# Mutations in an antibody Fv designed against ribosomal protein eL30

Target, large ribosomal subunit protein eL30 from a Candidatus Bathyarchaeota archaeon: MDVNKAIATTVRTGKVLFGTNNAIRNAKMGKAKLIVVAANCPREIREDIEYYCKLSGVPIAIYKGTSIDLGAVCGKPFMVSALTIREPGDSDILKLTEAANV

Starting Fv, with heavy chain (HC) and light chain (LC) each numbered sequentially: VH: EVQLQQSGAEIVRSGASVKLSCAASGFSITDYLIHWVKQRPEQGLEWIGWIYPETGDKAYAPKFQGKATMTADTSSNTAYLQLSRLTSEDTAVYFCNGEDQNNETPQESYWGQGTTLTVSS VL: DVLMTQTPLSLPVSLGDQASISCRSSQSLLDKYGMIHLEWYLQKPGQSPKLLIYKGSNRASGVPDRFSGSGSGTDFTLKISRVEAEDLGVYYCFQSLGRIFTFGGGTKLEIK

Here is the predicted structure of the unmutated complex.
Amino acid sequence: MDVNKAIATTVRTGKVLFGTNNAIRNAKMGKAKLIVVAANCPREIREDIEYYCKLSGVPIAIYKGTSIDLGAVCGKPFMVSALTIREPGDSDILKLTEAANV
Amino acid sequence: EVQLQQSGAEIVRSGASVKLSCAASGFSITDYLIHWVKQRPEQGLEWIGWIYPETGDKAYAPKFQGKATMTADTSSNTAYLQLSRLTSEDTAVYFCNGEDQNNETPQESYWGQGTTLTVSS
Amino acid sequence: DVLMTQTPLSLPVSLGDQASISCRSSQSLLDKYGMIHLEWYLQKPGQSPKLLIYKGSNRASGVPDRFSGSGSGTDFTLKISRVEAEDLGVYYCFQSLGRIFTFGGGTKLEIK
């Protein structure tokens, strides 16, 4: 799977939210199908996301690029440390829930 | 109703600083990318920069680095533009613009009414 | 920085005519995932700008279908199929590729 293309397709055809605060909120409420976290997400923030994802049963995946790289894949000018996927659209992105990392 | 309300007109001496505000109602600025735009009298639009209040990330046009400082206060739902060391070149109307970053709806763009800044010698 | 060049600077038309405004960027605004980072704005006299077109060709909410955007790469066109009096004002193209954004210089649409 080309993860970058899958993320770009998800943003274009699915439903997503950007940023670590949105990720924490949606992890707490169990309202995400997958949360993707950039490799350089600050450790404290990543651990909070992981904690709430484990409690709510929301899958989490680590994007192997930086927050700048993830932002660019999403077509956004700002850095994206976390991406909340509510709907995958036409992408196969949810196949990442079957793997440890992306 | 979604609205961006900008602060009132300012007359400020050359060399001083000013802080302009852009208050949002009907939505949280944490879901929006906030732009600041300058327009000198009878001139075109100049992009100053964007701030993403959700994370505090921002970027400035090179021309405005050192001149402009963008901040946001999520508790008051207000974005700010500070301009320093004012000169006659800073006399302009300043607009704020908010763009919803959620992709669940057609792209929405809301503009403040503009703030007129006059820099006196 | 990406340079944005609009032509013409002024475009006099008669009501009912087609109008065509050109915008050229100094580098491609098509990213490697197929997204076009170009927008069109209209500023009517005494008003704030308003979004007309985003992502090169998508009409913003409430924009009449007589407005259409086209182009990719570095060459973009805004067309108005039948100009109405309410269309008067200054049109700006705007690039949002990367982190640093740029307005074009503007095109004034005016009635002959």
């Amino acid at each position: 799977m080309d993860v970058n293309k899958a993320i770009a397709t998800t943003v274009r055809t699915g439903k997503v939210l950007f940023g670590t605060n949105n990720a924490i909120r949606n992890a707490k409420m169990g309202k995400a199908k997958l949360i993707v976290v950039a490799a350089n997400c600050p450790r404290e923030i990543r651990e909070d996301i992981e904690y709430y994802c484990k409690l709510s049963g929301v899958p989490i995946a680590i994007y192997k690029g930086t927050s700048i790289d993830l932002g660019a894949v999403c077509g956004k000018p700002f850095m994206v440390s976390a991406l909340t996927i509510r709907e995958p659209g036409d992408s196969d992105i949810l196949k990442l829930t079957e793997a440890a990392n992306v | 109703e979604v609205q961006l309300q900008q602060s009132g007109a300012e007359i400020v001496r050359s060399g001083a600083s000013v802080k302009l505000s852009c208050a949002a109602s009907g939505f949280s600025i944490t879901d929006y990318l906030i732009h600041w735009v300058k327009q000198r009298p009878e001139q075109g639009l100049e992009w100053i920069g964007w701030i993403y209040p959700e994370t505090g990330d921002k970027a400035y046009a090179p021309k405005f680095q050192g001149k402009a400082t963008m901040t946001a206060d999520t508790s008051s739902n207000t974005a700010y533009l500070q301009l320093s060391r004012l000169t006659s070149e800073d006399t302009a109307v300043y607009f704020c613009n908010g763009e919803d970053q959620n992709n669940e709806t057609p792209q929405e763009s809301y503009w403040g009414q503009g703030t007129t800044l006059t820099v006196s010698s | 920085d990406v340079l944005m060049t609009q032509t013409p600077l002024s475009l006099p038309v008669s009501l009912g005519d087609q109008a065509s405004i050109s915008c050229r960027s100094s580098q491609s605004l098509l990213d490697k995932y197929g997204m076009i980072h170009l927008e069109w704005y209209l500023q009517k006299p005494g008003q704030s700008p308003k979004l007309l077109i985003y992502k090169g060709s998508n009409r913003a909410s409430g924009v009449p279908d007589r407005f259409s955007g086209s182009g990719s790469g570095t060459d973009f066109t805004l067309k108005i199929s039948r100009v109405e009096a309410e269309d008067l004002g200054v049109y700006y193209c705007f690039q949002s590729l990367g982190r640093i954004f740029t307005f074009g210089g503007g095109t004034k649409l005016e009635i002959k």

All structures and binding effects are computational predictions, not measurements.

## Round 1: HC glutamate 104 to tyrosine, LC methionine 35 to phenylalanine

HC Glu104 rests against target Lys15, and LC Met35 against target Gly75. What the pair does is boost predicted binding greatly, and it becomes the baseline.

HC Tyr104 keeps the same partner, while LC Phe35 spreads across target Ala8, Val11, Arg12, Cys74 and Gly75. Covering this largely nonpolar patch between two helices is the likeliest benefit, though neither mutation is tested alone.

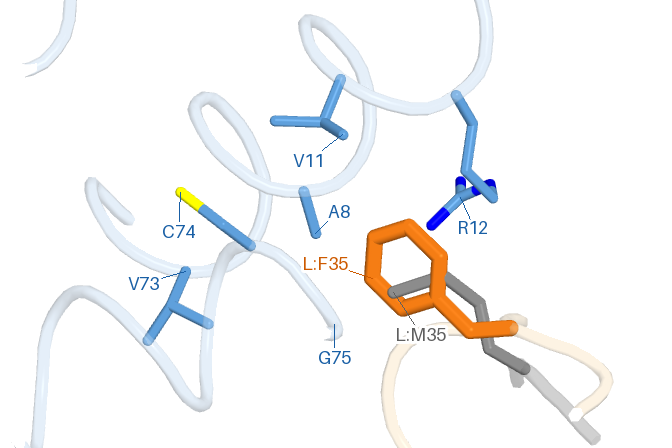
LC methionine 35 to phenylalanine, with the old side chain gray, the new one orange, and target residues including Ala8, Val11 and Cys74 blue. These views use one predicted model apiece and draw its polar contacts as dashes; only those that persist from model to model count as bonds in the text.

## Round 2: HC glutamate 54 to tyrosine, LC tyrosine 33 to arginine

HC Glu54 touches target Gly19 and hydrogen-bonds to Thr20 and Asn21. LC Tyr33 lies on target Ala8, Ala72 and Val73, its backbone bonded to Arg12. Predicted affinity falls sharply, and the baseline stands.

HC Tyr54 keeps only some of the hydrogen bonds, and LC Arg33 loses target Ala72. A carboxylate may better suit the helix start at target Thr20, and arginine may fit poorly on a nonpolar surface.

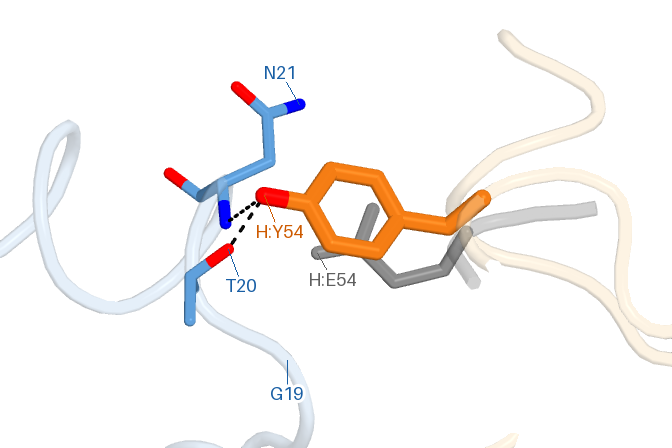
HC glutamate 54 to tyrosine, beside target Gly19, Thr20 and Asn21.

## Round 3: HC asparagine 103 to arginine, LC tyrosine 33 to phenylalanine

HC Asn103 bonds to the target backbone at Val11, Gly14 and Val16 and touches Lys15; LC Tyr33 covers target Ala8, Ala72 and Val73. The computed call is no difference, so neither mutation is kept.

HC Arg103 finds no lasting partner, while LC Phe33 retains target Ala72, Val73 and the Arg12 bond. Both the asparagine's bonds and the tyrosine's hydroxyl appear dispensable.

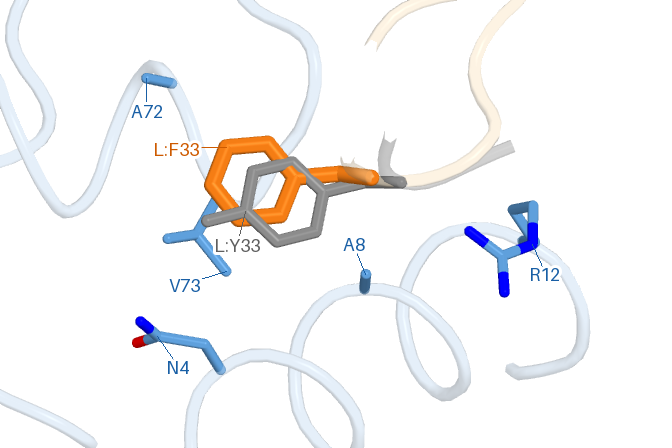
LC tyrosine 33 to phenylalanine, near target Ala8, Arg12, Ala72 and Val73.

## Round 4: HC asparagine 103 to threonine

HC Asn103, in CDR-H3, bonds to the target backbone at Val11, Gly14 and Val16. This mutation leaves predicted binding essentially as it is and is not retained.

HC Thr103 touches only target Val16, through packing and a bond to its backbone, again suggesting a tolerant position.

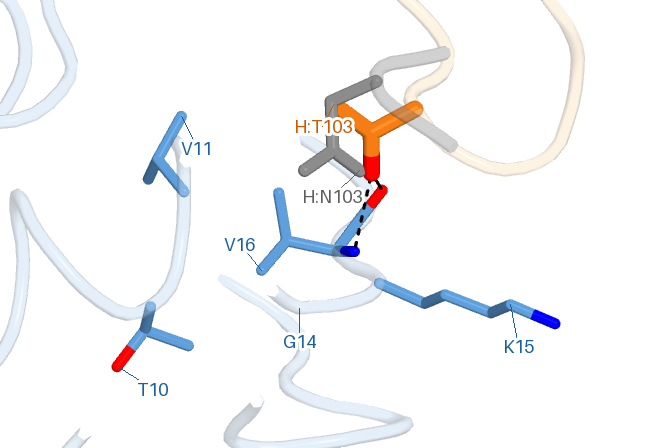
HC asparagine 103 to threonine, beside target Val11, Gly14, Lys15 and Val16.

## Round 5: HC tryptophan 50 to tyrosine, HC aspartate 57 to proline

HC Trp50 packs against target Pro77 and Phe78. HC Asp57 touches target Phe78 and Met79 and bonds to the latter's backbone. Modelled affinity drops steeply, and the pair is discarded.

HC Tyr50 gains a bond to the target Pro77 backbone but loses Phe78, and HC Pro57 reaches only target Phe78. Both the smaller ring and the missing hydrogen-bond acceptor could loosen the hold on this loop.

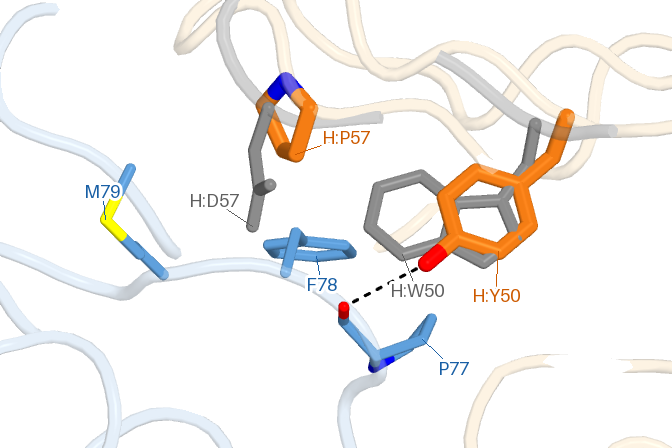
HC aspartate 57 to proline and HC tryptophan 50 to tyrosine, around target Pro77, Phe78 and Met79.

## Round 6: LC tyrosine 33 to isoleucine, LC phenylalanine 35 to histidine

These two CDR-L1 rings cover target Ala8, Val11, Arg12 and Ala72 through Gly75. The predicted call is worse, so the baseline holds.

LC Ile33 shifts toward target Val11 and Cys74, leaving Ala72 and Val73, while LC His35 only grazes target Arg12. The smaller, more polar imidazole is probably a poor cover for this patch.

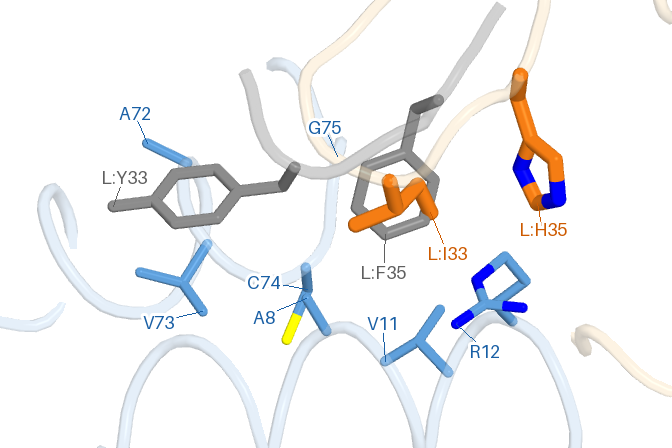
LC tyrosine 33 to isoleucine and LC phenylalanine 35 to histidine, facing target Ala8, Val11, Arg12 and Val73.

## Round 7: HC asparagine 103 to threonine, HC tyrosine 104 to aspartate

HC Asn103 bonds to the target backbone at Val11, Gly14 and Val16, and both residues touch target Lys15. Together the mutations boost predicted binding and form the new baseline.

Both new residues pair backbone to backbone with target Val16. HC Asp104 also touches target Leu17 and forms a salt bridge with Arg86, while HC Asn102 gains a bond to the target Phe18 backbone. Since threonine alone is neutral, the gain apparently needs the second mutation, perhaps because removing the bulky ring lets the loop settle along the target strand.

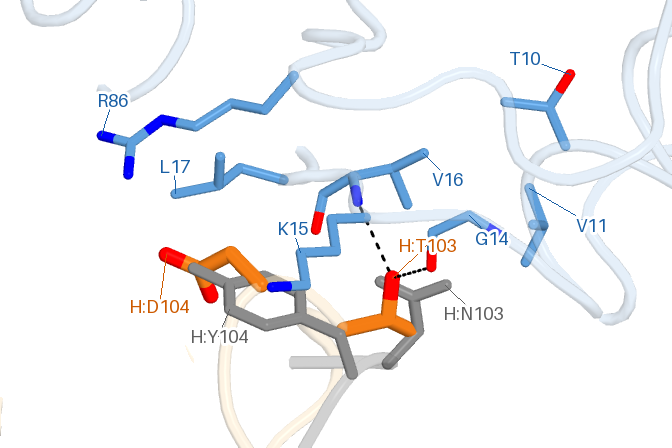
HC asparagine 103 to threonine and HC tyrosine 104 to aspartate, with target Lys15, Val16, Leu17 and Arg86.

## Round 8: HC aspartate 57 to arginine, LC histidine 37 to glutamine

HC Asp57 touches target Phe78 and Met79 and bonds to the Met79 backbone; LC His37 rests on target Gly75. Expected affinity goes down, and neither mutation is kept.

LC Gln37 bonds to the target Gly75 backbone, but HC Arg57 keeps only its packing on target Met79, and LC Arg99 loses its bond to target Pro77. Like proline, arginine probably cannot replace the carboxylate as an acceptor.

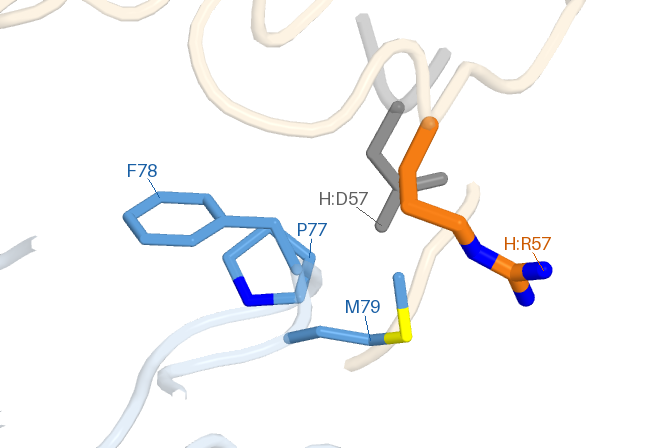
HC aspartate 57 to arginine, beside target Pro77, Phe78 and Met79.

## Round 9: LC phenylalanine 35 to leucine, LC glycine 98 to methionine

LC Phe35 covers the patch around target Val11 and Cys74, whereas LC Gly98 only brushes target Pro77. The computed call is much worse, and the baseline is unchanged.

LC Leu35 holds no stable contact, and LC Met98 remains peripheral. This suggests that the patch needs a broad ring as well as hydrophobicity, although the methionine may share the cost.

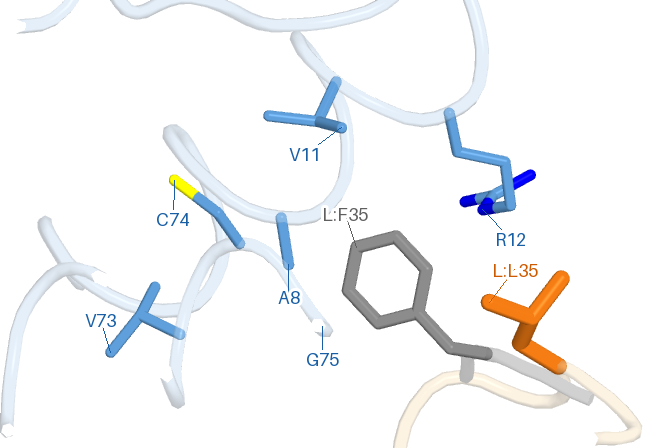
LC phenylalanine 35 to leucine, facing target Ala8, Val11, Arg12 and Cys74.

## Round 10: LC glycine 34 to leucine, LC glycine 98 to glutamate

LC Gly34 skims target Arg12, and LC Gly98 skims target Pro77. Replacing both leaves predicted binding about where it is, so the glycines stay.

LC Leu34 packs against target Arg12, LC Glu98 makes little contact, and LC Tyr33 loses target Ala72. Extra bulk at the rim seems to offer little.

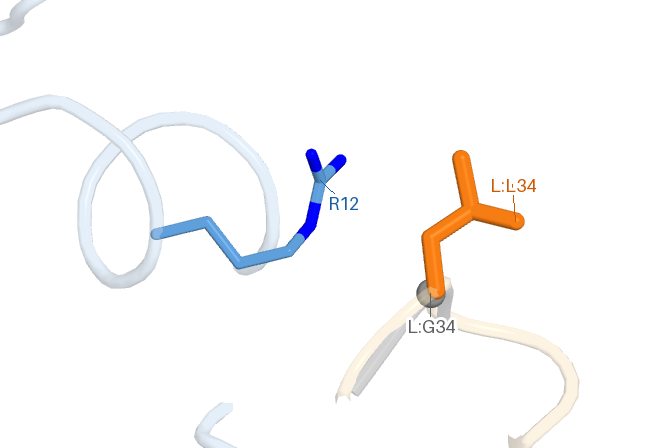
LC glycine 34 to leucine, next to target Arg12.

## Round 11: HC threonine 55 to asparagine

HC Thr55, in CDR-H2, makes only marginal contact with target Met79. Predicted affinity rises, and the mutation joins the baseline.

HC Asn55 hydrogen-bonds to the target Met79 backbone, while neighbouring HC Glu54 trades a bond to target Asn21 for one to Thr20. The amide's longer reach probably adds an anchor beside that of HC Asp57.

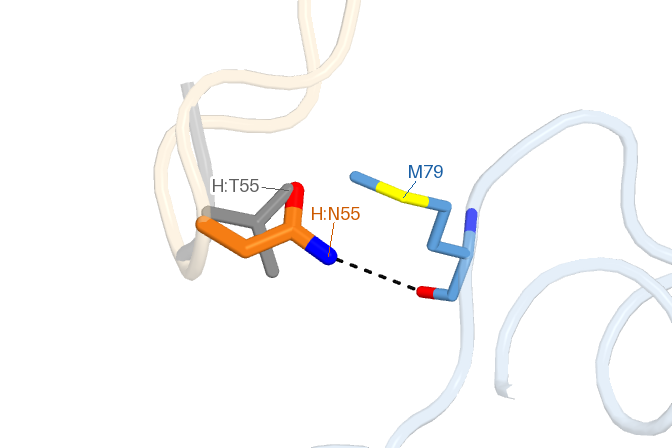
HC threonine 55 to asparagine, next to target Met79.

## Round 12: HC aspartate 104 to alanine, LC phenylalanine 35 to serine

HC Asp104 touches target Leu17 and pairs with Arg86; LC Phe35 covers the patch around target Val11. The modelled call is worse, and the pair is dropped.

Neither small replacement keeps a stable contact. Uncovering the patch would fit the histidine and leucine results, but the two effects cannot be separated here.

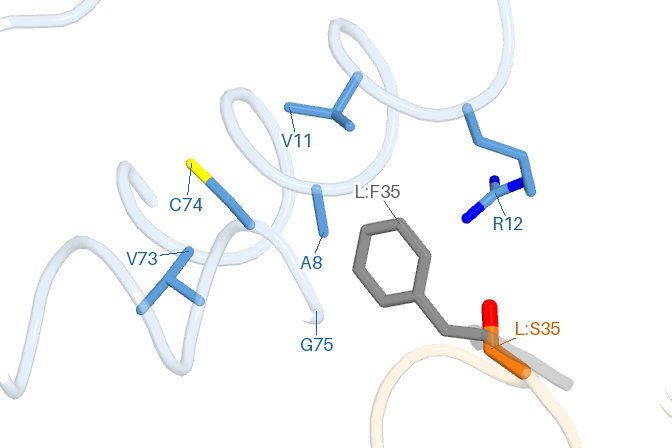
LC phenylalanine 35 to serine, facing target Ala8, Val11, Arg12 and Cys74.

## Round 13: LC tyrosine 33 to aspartate, LC histidine 37 to glutamine

LC Tyr33 lies on target Ala8, Ala72 and Val73, and LC His37 on target Gly75. These mutations reduce predicted binding and are not carried forward.

LC Asp33 scarcely reaches target Ala8, and LC Gln37 has no lasting contact. The unchanged LC Phe35 also loses target Ala8, Val11 and Cys74, suggesting that its neighbours help position it.

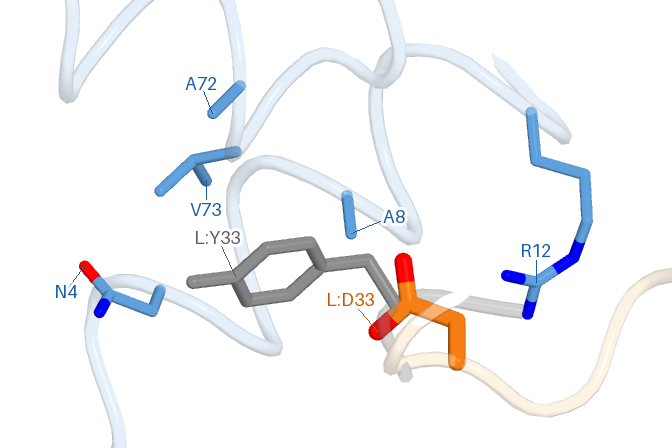
LC tyrosine 33 to aspartate, near target Ala8, Arg12, Ala72 and Val73.

## Round 14: HC leucine 33 to isoleucine

HC Leu33, in CDR-H1, packs against target Phe78. Computed affinity is roughly flat, and leucine stays.

HC Ile33 only grazes target Pro77 and Phe78. The surrounding aromatic residues may supply enough packing to compensate.

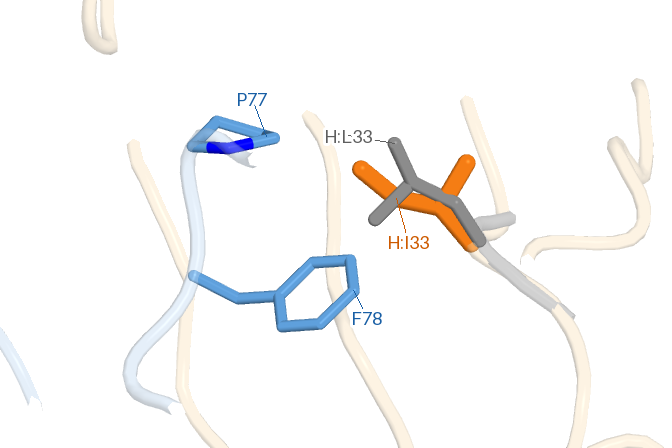
HC leucine 33 to isoleucine, beside target Pro77 and Phe78.

## Round 15: HC aspartate 104 to proline

HC Asp104 rests on target Leu17 and forms the salt bridge with Arg86. The predicted call is no difference, so aspartate remains.

HC Pro104 has no stable target contact, and HC Thr103 loses its bond to target Gly14. The salt bridge therefore seems inessential, and the contacts do not explain why these losses cost so little.

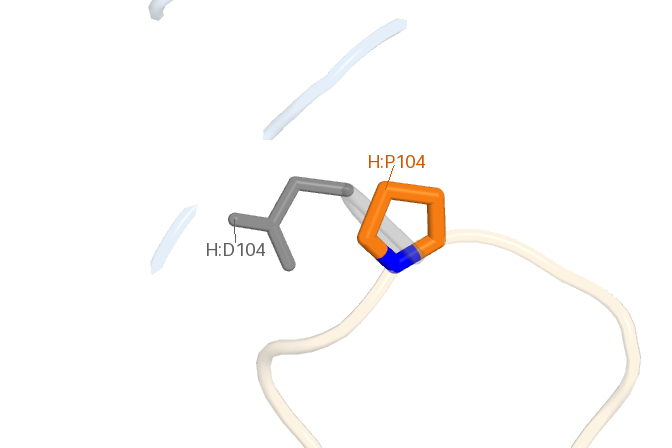
HC aspartate 104 to proline, with the old binder overlaid on the new pose and no target residue near enough to draw.

## Round 16: HC asparagine 55 to lysine, LC tyrosine 33 to isoleucine

HC Asn55 bonds to the target Met79 backbone, and LC Tyr33 covers target Ala8, Ala72 and Val73. The pair greatly reduces predicted binding and is set aside.

HC Lys55 bonds to target Thr20 instead, while LC Ile33 keeps only target Val73 and the Arg12 bond. The lost anchor and the thinner nonpolar cover may both contribute.

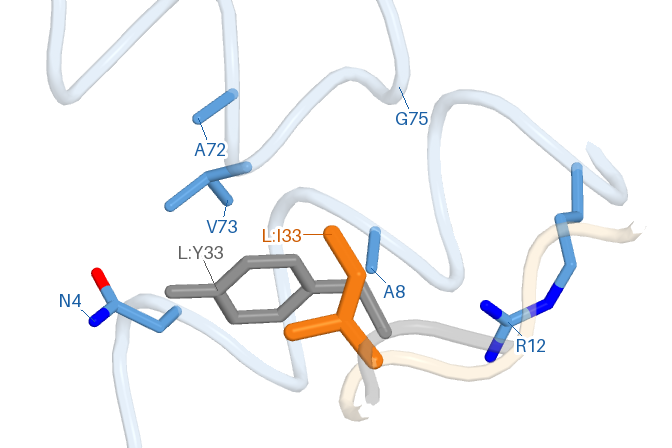
LC tyrosine 33 to isoleucine, near target Ala8, Arg12, Ala72 and Val73.

## Round 17: LC phenylalanine 35 to tryptophan, LC arginine 99 to leucine

LC Phe35 spans target Ala8, Val11, Arg12, Cys74 and Gly75, and LC Arg99 bonds to the target Pro77 backbone. Expected affinity is about level, and the baseline stands.

LC Trp35 covers the same patch and adds a bond to the target Val73 backbone; LC Leu99 packs on target Pro77. Either large ring appears to serve, unless the two mutations offset each other.

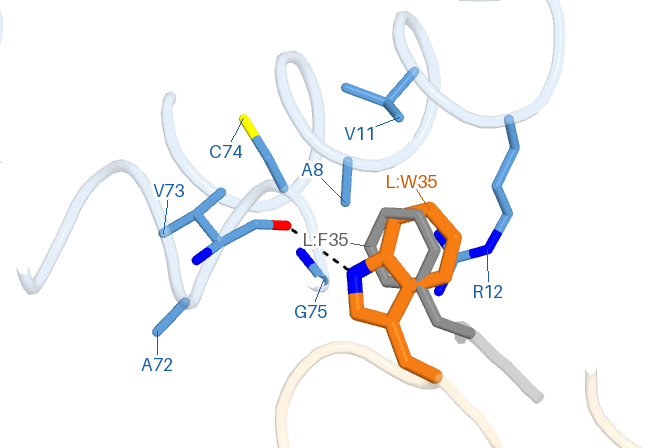
LC phenylalanine 35 to tryptophan, facing target Val11, Arg12, Val73 and Cys74.

## Round 18: HC tyrosine 52 to tryptophan

HC Tyr52 lies against target Phe78. The computed call is no difference, and tyrosine is retained.

HC Trp52 touches the same residue and gains no other partner, so the larger ring probably adds little useful surface.

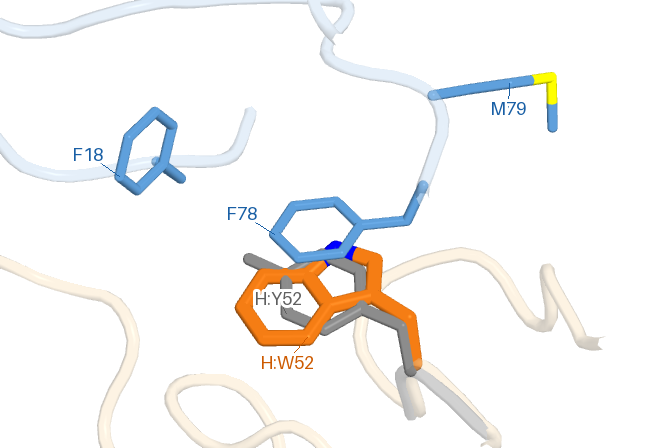
HC tyrosine 52 to tryptophan, near target Phe18, Phe78 and Met79.

## Final design

The best design is the baseline from round 11: VH: EVQLQQSGAEIVRSGASVKLSCAASGFSITDYLIHWVKQRPEQGLEWIGWIYPENGDKAYAPKFQGKATMTADTSSNTAYLQLSRLTSEDTAVYFCNGEDQNTDTPQESYWGQGTTLTVSS VL: DVLMTQTPLSLPVSLGDQASISCRSSQSLLDKYGFIHLEWYLQKPGQSPKLLIYKGSNRASGVPDRFSGSGSGTDFTLKISRVEAEDLGVYYCFQSLGRIFTFGGGTKLEIK

It differs from the start by HC Asn55, HC Thr103, HC Asp104 and LC Phe35. It is predicted to bind far better, with a confidently modelled interface.

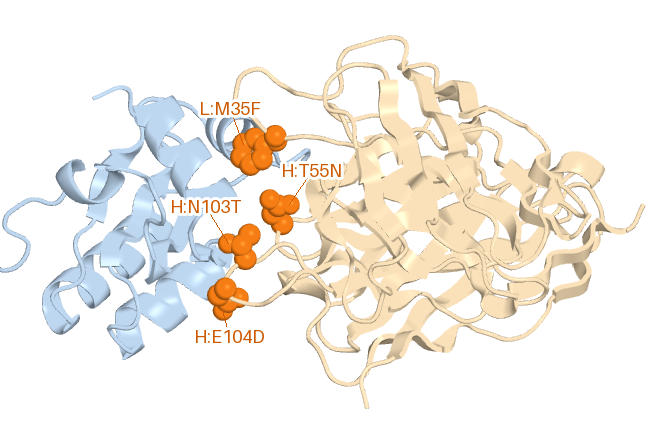
The final complex, with the target pale blue, the binder pale orange and side chains that differ from the start as orange spheres.

## What the predictions favor

On the target's helical patch, formed by Ala8, Val11, Arg12 and Ala72 through Gly75, the predictions favor large aromatic rings: phenylalanine or tryptophan at LC 35, and tyrosine or phenylalanine at LC 33. Every round that introduces an aliphatic, small polar or charged residue at either position lowers predicted binding, though always with a second mutation present.

At the target loop from Pro77 to Met79, they favor HC Trp50 and an aromatic at HC 52 for packing, with HC Asn55 and HC Asp57 bonding to the Met79 backbone. HC Glu54 appears suited to the nearby helix start at target Thr20.

Along the target strand from Lys15 to Phe18, they favor threonine at HC 103 with a compact neighbour at HC 104, where aspartate and proline fare alike despite aspartate's salt bridge.

The changes to avoid, judging from paired mutations, are removing the CDR-L1 rings, replacing LC His37 with glutamine, and putting long basic residues or proline in place of the short polar residues beside target Met79. Added bulk at the rim brings no predicted gain.